# Computational notebook: a minibinder against an IrrE N-terminal-like domain

The target is the IrrE N-terminal-like domain-containing protein from Drulisvirus.

Target sequence: MKAKHIKVTVPIYGTEMFITSEEEECTRLAKKHCGVRVGHEDYCANGMVVYANDTQIIWLPARASLRTIAHECTHIAMNMCHYKGMLIDTNNQEPFTYLMGYLVYEVERAHKRLNNDN

Starting binder: MKKLSKKEAKELVKELLRLVGATNYTEETVDKIADEVMELSGKISFGDLITAILRLMVKYGVKFNIQ

Structure prediction before any mutation:
């Protein structure tokens, strides 16, 4: 039996990130933590991020590609930088670059655990 | 991670360029980054690959425009 979600607290930022491959679990987490209602039609996408304040929820179906993971992690990184008041431009890109690497690493690892025997 | 094809590497690079709002790059720059991505993709984690792509974009003078 596998977990329905994995929770990651992003170091330094303190952001709570919930990772799931199940639609019902994403709907439950979105309502509980973000006060957001997710409809059946929203799950036609390849992946999805739901967020409020310093909480990020990422839904990635088992079939999600690496490109989908990078896509959704970019949204999370942008949401986090906006919430924390961090400027992202050509003069201050390194924090965003390292945050992206961390998010993609953790999300890929979590997605594998949720959907594989590994 | 599994090594990417040239097509897969270019698609990934273009996706990231779009997401960061970049407009000041050429297809030649995309090709150069994609070649390095292919070489790295069999040797490092996907997270490290993403960091490398973003740093290569900066190296080639790509400007992020996240507004």
């Amino acid at each position: 039996m596998k977990a329905k979600h994995i929770k990651v607290t992003v170091p330094i930022y303190g952001t709570e990130m919930f990772i799931t491959s199940e639609e019902e679990e994403c709907t439950r987490l979105a309502k509980k933590h973000c006060g957001v209602r997710v409809g059946h039609e929203d799950y036609c996408a390849n992946g999805m991020v739901v967020y409020a304040n310093d909480t990020q929820i990422i839904w990635l179906p088992a079939r999600a590609s690496l490109r989908t993971i990078a896509h959704e992690c970019t949204h999370i990184a942008m949401n986090m930088c906006h919430y924390k008041g961090m400027l992202i431009d050509t003069n201050n890109q390194e924090p965003f670059t390292y945050l992206m690497g961390y998010l993609v690493y953790e999300v890929e690892r979590a997605h594998k655990r949720l959907n594989n025997d590994n | 991670m599994k090594k990417l094809s040239k097509k897969e590497a270019k698609e990934l690079v273009k996706e990231l360029l779009r997401l960061v709002g970049a407009t000041n790059y050429t297809e030649e720059t995309v090709d150069k980054i994609a070649d390095e991505v292919m070489e790295l993709s069999g040797k490092i984690s996907f997270g490290d690959l993403i960091t490398a792509i973003l740093r290569l974009m900066v190296k080639y003078g790509v400007k992020f425009n996240i507004q």

Binding was never measured here; the structures and the effects of every mutation are alike the output of a structure prediction model.

## Glutamate 11 to aspartate, leucine 12 to phenylalanine

This variant carries two neighboring mutations on the binder's first helix. In the starting design, Glu11 forms a salt bridge with the target's Arg67, while Leu12 makes only slight contact with the target's Ala70.

Engineered into the incumbent, the pair is predicted to loosen binding to the target by a large margin, so the starting design stays. Phe12 now rests against Arg67 and Ala70, but Asp11 has little more than a glancing contact with Arg67. Aspartate has the same charge on a shorter side chain, so a weakened salt bridge may outweigh the added aromatic contact. The two effects cannot be separated here.

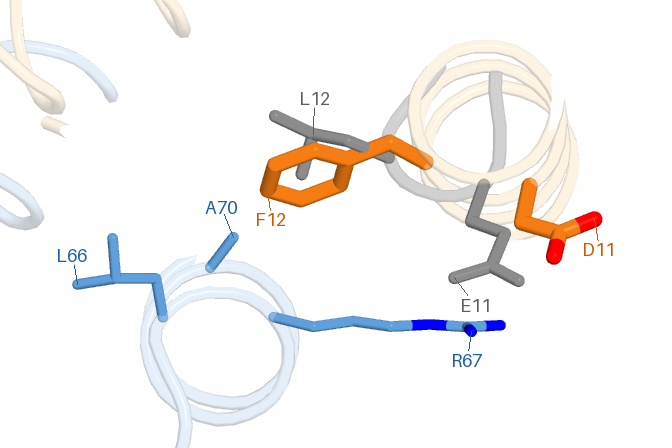
Close-up of glutamate 11 to aspartate and leucine 12 to phenylalanine, with the old side chains in gray, the new ones in orange and the target's Leu66, Arg67 and Ala70 in blue. Dashes in these pictures mark polar contacts in a single prediction; a bond that most other predictions lack is treated as absent in the text.

## Leucine 19 to tyrosine

Leu19 sits further along the first helix, where its greasy side chain lies against the target's His71 and Thr74. Tyrosine is larger, aromatic, and carries a hydroxyl group.

Entry for leucine 19 to tyrosine: relative to the incumbent, predicted binding deteriorates sharply, and leucine is kept. The model finds no placement for Tyr19 that can be trusted, so there are no new contacts to interpret. The added bulk may not be accommodated where leucine fits.

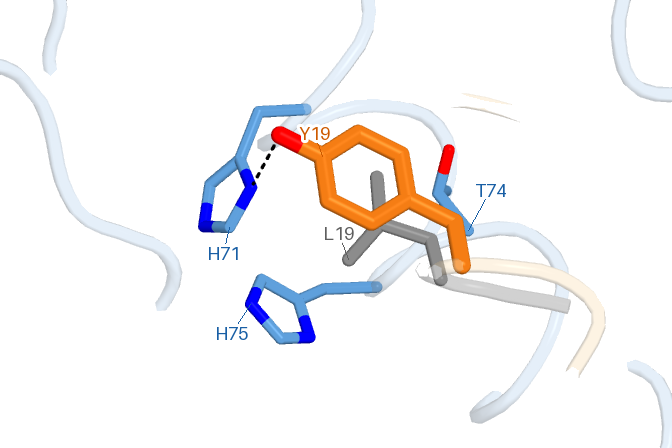
Close-up of leucine 19 to tyrosine, with the target's His71, Thr74 and His75.

## Arginine 18 to leucine

Arg18, next door on the same helix, only grazes the target's His71. The mutation swaps a long, positively charged side chain for a shorter, uncharged one.

Honestly, the arginine 18 to leucine mutant looks like a wash in the predictions, and the incumbent is unchanged. Leu18 makes no lasting contact with the target. Since arginine was contributing so little contact, its removal would be expected to cost little.

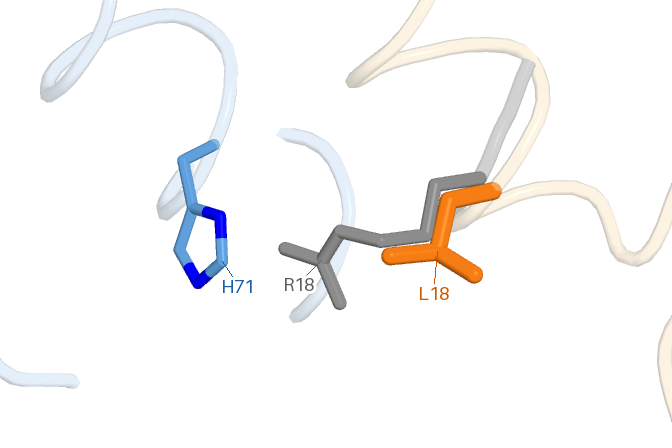
Close-up of arginine 18 to leucine, with the target's His71.

## Leucine 54 to lysine

Leu54 is on the binder's third helix, nestled against the target's Phe96, Thr97 and Met100. Lysine would bring a positive charge to this largely hydrophobic patch.

Engineered into the incumbent, the leucine 54 to lysine mutation is predicted to loosen binding to the target severely, and it is not carried forward. Lys54 has no reliable position in the model. A likely reason is that a charged group is poorly matched to Phe96 and Met100, which offer it no opposite charge.

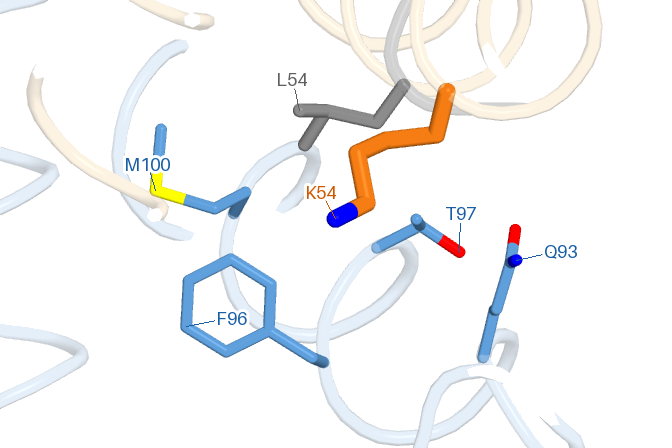
Close-up of leucine 54 to lysine, with the target's Gln93, Phe96, Thr97 and Met100.

## Leucine 19 to isoleucine

Back at position 19, this mutation is much gentler than tyrosine. Isoleucine has the same number of carbons as leucine and is just as hydrophobic, but it branches closer to the backbone. The leucine it replaces touches the target's His71 and Thr74.

Entry for leucine 19 to isoleucine: relative to the incumbent, predicted binding deteriorates, again by a wide margin, and leucine remains. Yet Ile19 touches the same two residues, His71 and Thr74. The contacts do not explain the loss; at most, they hint that side-chain shape matters here as well as hydrophobicity.

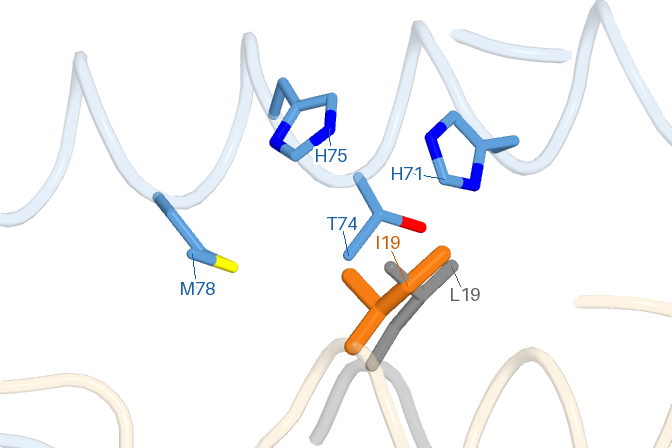
Close-up of leucine 19 to isoleucine, with the target's His71, Thr74, His75 and Met78.

## Glycine 47 to alanine

Gly47 lies on the third helix, close to the target's Gly101, Val104 and Tyr105. With no side chain, it can offer them only faint contact. Alanine adds a single methyl group.

Honestly, the glycine 47 to alanine mutant looks like an improvement, as far as prediction goes, and it becomes the new incumbent. Ala47 now sits firmly against Val104 and Tyr105. Elsewhere, Glu15 gains contact with His71 and Ile50 with Ala70, while Arg55 gives up its hydrogen bond to Tyr98. The small hydrophobic addition probably fills space that glycine left open; alanine also tends to favor helix more than glycine does.

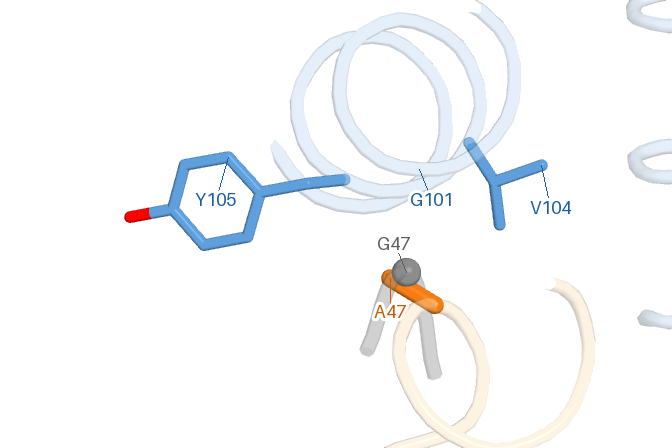
Close-up of glycine 47 to alanine, with the target's Gly101, Val104 and Tyr105.

## Glutamate 15 to alanine

Glu15, on the first helix, is well occupied in the incumbent: it forms a salt bridge with the target's Arg67, a hydrogen bond to His71, and close contact with both. Alanine can supply neither the charge nor the hydrogen bond.

Engineered into the incumbent, the glutamate 15 to alanine mutation is predicted to loosen binding to the target greatly, so glutamate stays. The model is too uncertain about Ala15 to show what replaces those contacts. Loss of the negative charge facing Arg67 is the simplest explanation.

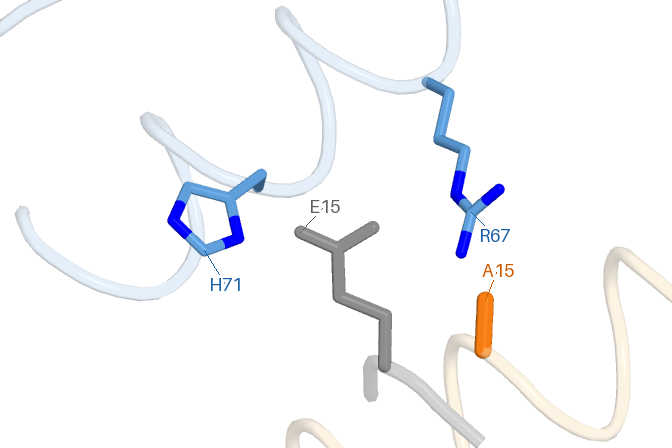
Close-up of glutamate 15 to alanine, with the target's Arg67 and His71.

## Leucine 12 to alanine, leucine 19 to phenylalanine

Two leucines on the first helix change together. Leu12 lightly touches the target's Arg67 and Ala70; Leu19 rests on His71 and Thr74. One side chain is trimmed and the other becomes a bulkier aromatic ring.

Entry for leucine 12 to alanine with leucine 19 to phenylalanine: relative to the incumbent, predicted binding deteriorates heavily, and neither mutation is retained. Neither new side chain can be placed with confidence. Phe19 may be too bulky, as Tyr19 may have been, but this pair cannot show which mutation does the harm.

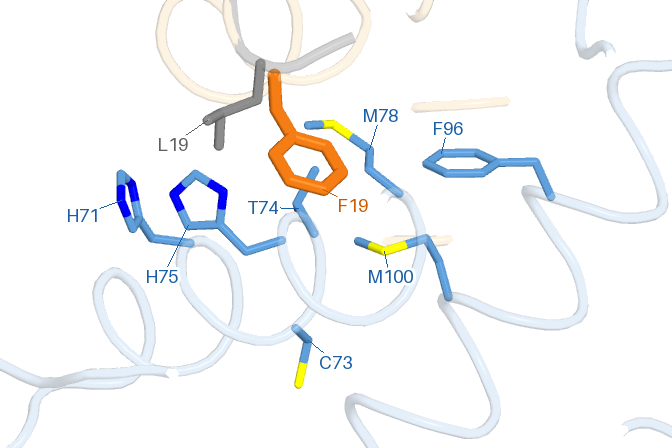
Close-up of leucine 19 to phenylalanine, the variant laid onto the earlier design's pose, with the target's His71, Cys73, Thr74, His75, Met78, Phe96 and Met100.

## Glutamate 15 to asparagine

Asparagine is a subtler test of position 15 than alanine. It stays polar and can still hydrogen-bond, but it is shorter and has no charge. At stake are glutamate's salt bridge with the target's Arg67 and its hydrogen bond to His71.

Honestly, the glutamate 15 to asparagine mutant looks like a big step backward in the predictions, and glutamate holds its place. No dependable pose emerges for Asn15. Together with the alanine result, this suggests that polarity alone is not enough opposite Arg67 and that negative charge matters.

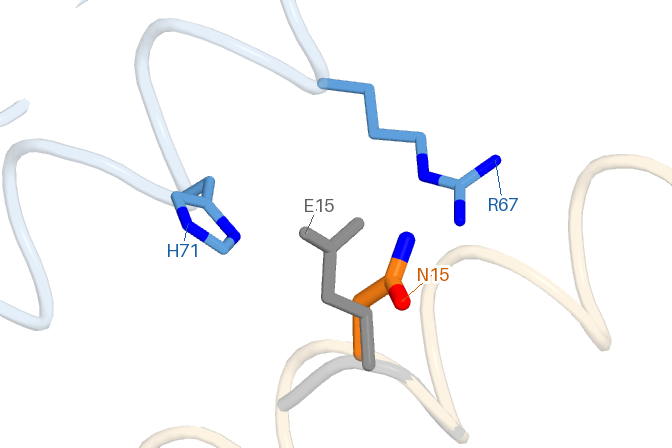
Close-up of glutamate 15 to asparagine, the variant laid onto the earlier design's pose, with the target's Arg67 and His71.

## Glutamate 15 to aspartate

Aspartate is as short as asparagine but keeps glutamate's negative charge. The residue it replaces still holds the target's Arg67 through a salt bridge and His71 through a hydrogen bond.

Engineered into the incumbent, the glutamate 15 to aspartate mutation is predicted to tighten binding to the target, and the variant becomes the new incumbent. Asp15 preserves the salt bridge with Arg67, though its contacts with His71 are no longer evident in this model. Retaining the charge fits the result, but the contacts do not show why aspartate should surpass glutamate.

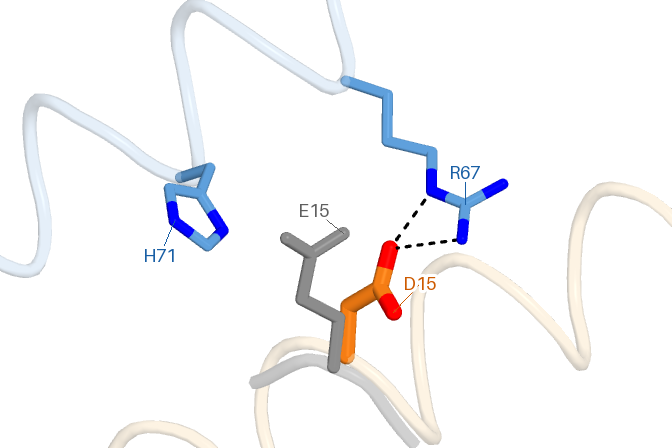
Close-up of glutamate 15 to aspartate, with the target's Arg67 and His71.

## Aspartate 15 to serine, phenylalanine 64 to glutamine

This variant alters two separate regions. Asp15 makes the salt bridge with the target's Arg67. Phe64, in the binder's closing loop, lies against Thr90 and Gln93, and its backbone hydrogen-bonds with the backbone of Thr90. Serine removes a charge; glutamine replaces an aromatic ring with a polar chain.

Entry for aspartate 15 to serine with phenylalanine 64 to glutamine: relative to the incumbent, predicted binding deteriorates drastically, and both original residues stay. Neither replacement has a credible position. Losing the charge opposite Arg67 would be consistent with the earlier variants at position 15, but the contribution of position 64 remains unknown.

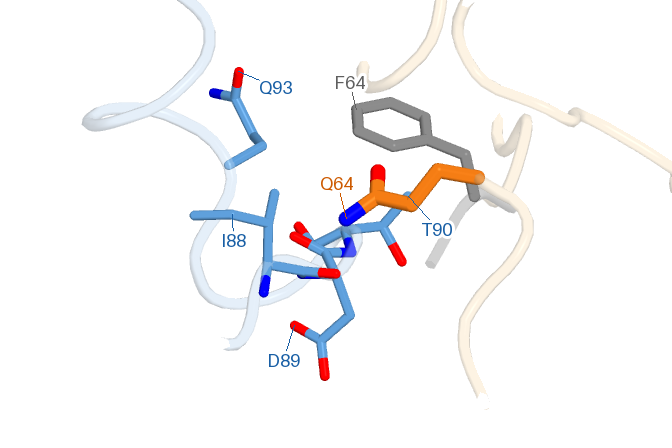
Close-up of phenylalanine 64 to glutamine, the variant laid onto the earlier design's pose, with the target's Ile88, Asp89, Thr90 and Gln93.

## Threonine 51 to methionine, asparagine 65 to glutamate

Thr51, on the third helix, rests against the target's Thr97. Asn65, in the closing loop, has only marginal contact with Ile88 and Asp89. Methionine is longer and more hydrophobic than threonine; glutamate adds a negative charge.

Honestly, the double mutant looks like an improvement by prediction, and both mutations enter the new incumbent. Met51 reaches Thr97, Tyr98 and Gly101, while Glu65 lies against Asp89. Ala47 also gains Gly101, and Val58 gains Thr90. Methionine's broader hydrophobic contact is a plausible source of the gain, whereas Glu65 sits beside a like charge. Still, the pair was not split, so the credit stays shared.

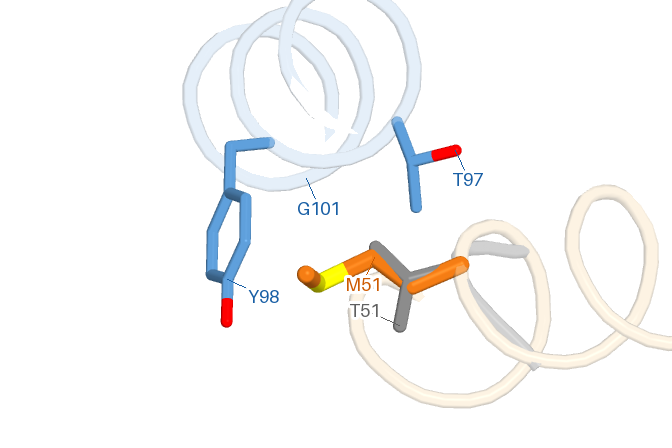
Close-up of threonine 51 to methionine, with the target's Thr97, Tyr98 and Gly101.

## Valine 20 to serine

Val20, near the end of the first helix, meets the target's Phe96. Serine is similar in size but polar.

Engineered into the incumbent, the valine 20 to serine mutation is predicted to loosen binding to the target, and valine is retained. Ser20 keeps no steady hold on the target. Asp15 also loses its contact and hydrogen bond with His71, which the incumbent has, although Glu11 gains contact with Arg67. A polar hydroxyl is probably a poor partner for the aromatic Phe96.

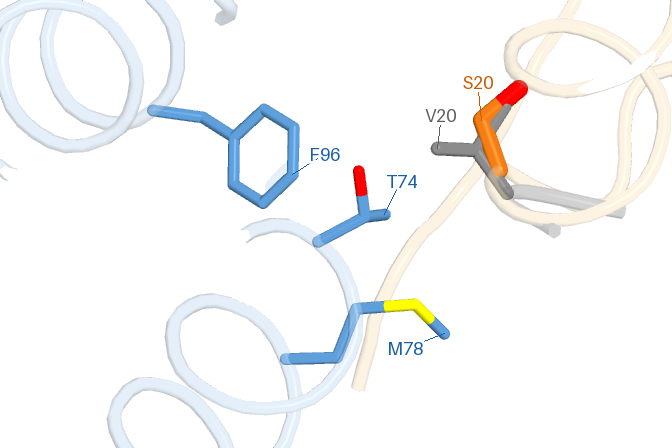
Close-up of valine 20 to serine, with the target's Thr74, Met78 and Phe96.

## Alanine 47 to isoleucine

Ala47 now touches the target's Gly101, Val104 and Tyr105. Isoleucine offers more hydrophobic surface, but needs more room.

Entry for alanine 47 to isoleucine: relative to the incumbent, predicted binding deteriorates markedly, and alanine stays. Ile47 meets the same three residues. On the first helix, however, Leu12 loses contact with Arg67 and Asp15 loses its salt bridge there. The larger side chain may be crowding the interface and disturbing contacts elsewhere.

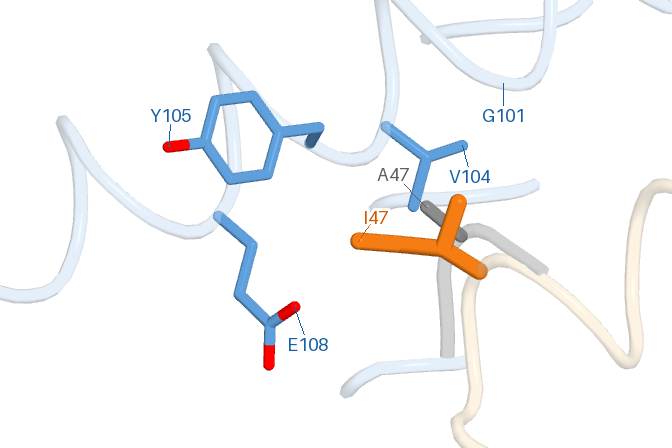
Close-up of alanine 47 to isoleucine, with the target's Gly101, Val104, Tyr105 and Glu108.

## Valine 20 to leucine

Here position 20 stays hydrophobic and grows by one carbon. As before, the valine being replaced touches the target's Phe96.

Honestly, the valine 20 to leucine mutant looks like a wash in the predictions, so valine remains in the incumbent. Leu20 maintains the contact with Phe96. Beside the serine result, this suggests that hydrophobic character matters more here than the exact side chain.

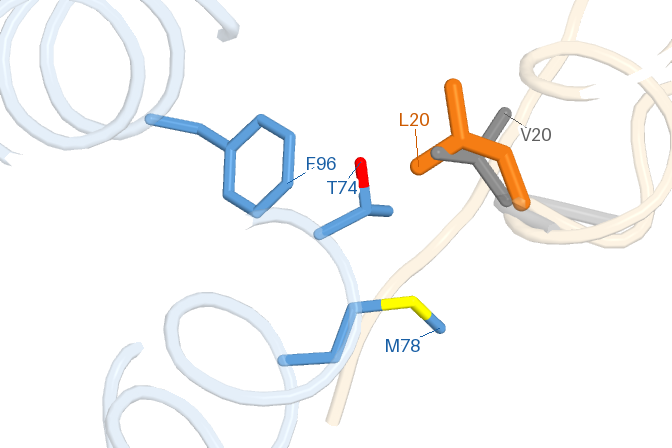
Close-up of valine 20 to leucine, with the target's Thr74, Met78 and Phe96.

## Leucine 19 to asparagine, alanine 47 to tryptophan

Two contact positions change at once. Leu19 lies on the target's His71 and Thr74; Ala47 touches Gly101, Val104 and Tyr105. Asparagine makes the first position polar, and tryptophan makes the second very large.

Engineered into the incumbent, the pair is predicted to loosen binding to the target profoundly, and neither mutation is adopted. Asn19 hydrogen-bonds to His71 and still touches Thr74, while Trp47 contacts the same three residues as alanine. Val58 loses Thr90, and Ile66 loses Cys81. Crowding by tryptophan is possible, but the polar change at 19 may contribute too.

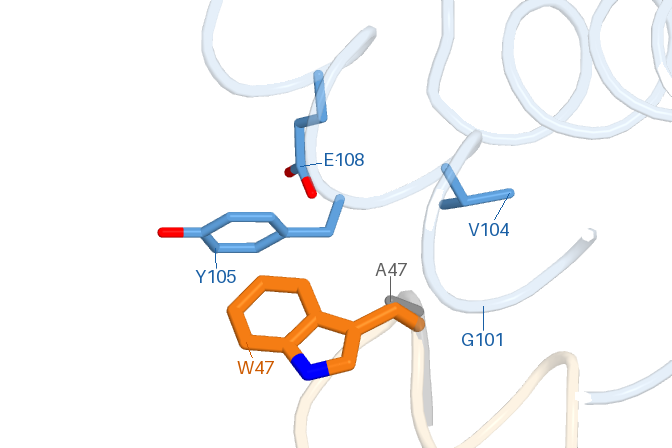
Close-up of alanine 47 to tryptophan, with the target's Gly101, Val104, Tyr105 and Glu108.

## Leucine 19 to alanine

Alanine keeps position 19 hydrophobic but cuts away most of the side chain that covers the target's His71 and Thr74.

Entry for leucine 19 to alanine: relative to the incumbent, predicted binding deteriorates, and leucine is kept once more. Ala19 still touches Thr74 but no longer His71. Asp15 loses its contact and hydrogen bond with His71 as well. The smaller side chain probably leaves part of this surface uncovered.

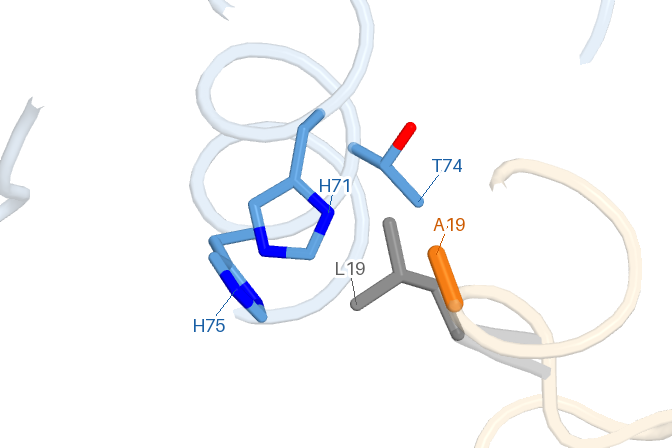
Close-up of leucine 19 to alanine, with the target's His71, Thr74 and His75.

## Glutamine 67 to histidine

Gln67 is the binder's last residue, loosely placed near the target's Cys81, His82, Met86 and Leu87. Histidine introduces an aromatic ring.

Honestly, the glutamine 67 to histidine mutant looks like a wash by prediction, and the incumbent is left as it was. The backbone of residue 67 now hydrogen-bonds to His82, but Glu65 loses its contact with Asp89. One contact gained and another lost may roughly cancel.

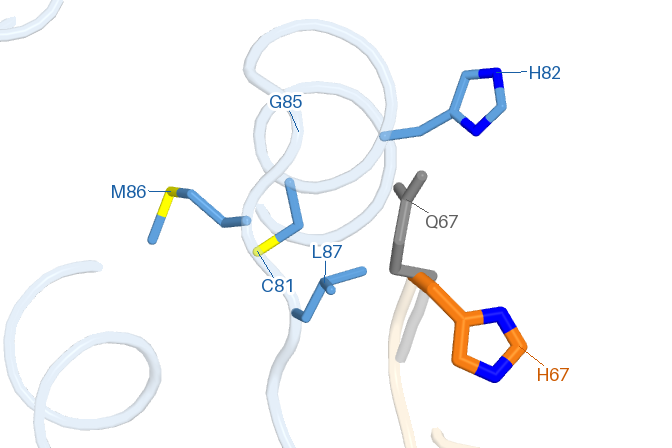
Close-up of glutamine 67 to histidine, with the target's Cys81, His82, Gly85, Met86 and Leu87.

## The design that stands

The best design is the variant that introduced Met51 and Glu65, built on Ala47 and Asp15. Its predicted binding is far better than the starting design's, and its modelled interface is confident.

Final binder: MKKLSKKEAKELVKDLLRLVGATNYTEETVDKIADEVMELSGKISFADLIMAILRLMVKYGVKFEIQ

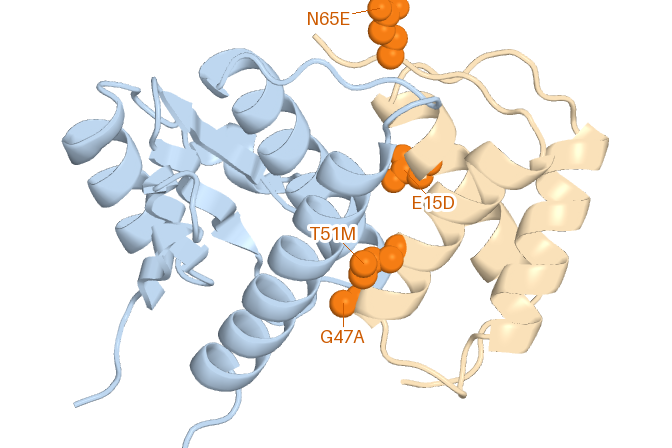
The whole final complex, with the target in pale blue, the binder in pale orange and the side chains that differ from the start as orange spheres.

## What this target wants from a binder

The predictions favor a negative charge at position 15, facing the target's Arg67. Aspartate does better than glutamate, while uncharged alanine and asparagine fare far worse. Glu11 also pairs with Arg67, and its one replacement, aspartate, failed only in company with a change at 12, so keeping glutamate is the cautious choice.

Position 19 favors leucine over His71 and Thr74. Tyrosine, isoleucine and alanine each lose ground alone; phenylalanine and asparagine do so only within pairs. Position 20 needs a hydrophobic side chain against Phe96: valine and leucine are about equal, and serine is worse.

On the third helix, Leu54 should stay hydrophobic against Phe96, Thr97 and Met100, where lysine is strongly disfavored. Position 47 favors alanine near Gly101, Val104 and Tyr105: glycine does less well, isoleucine is much worse, and tryptophan fails in a pair. Methionine at 51 is promising across Thr97, Tyr98 and Gly101, though its benefit is not separated from that of Glu65. In the closing loop, Phe64 is best left alone, with the doubt that glutamine was tested there only alongside a damaging kind of change at 15.

Positions 18 and 67 appear tolerant of the single changes tried. Above all, the predictions advise against removing the charge opposite Arg67, putting a charge into the hydrophobic patch around Phe96 and Met100, or forcing bulk into position 47. Keeping a contact is not enough by itself: Ile19 and Ile47 touch the same target residues as the side chains they replace, yet both are predicted to bind far less well.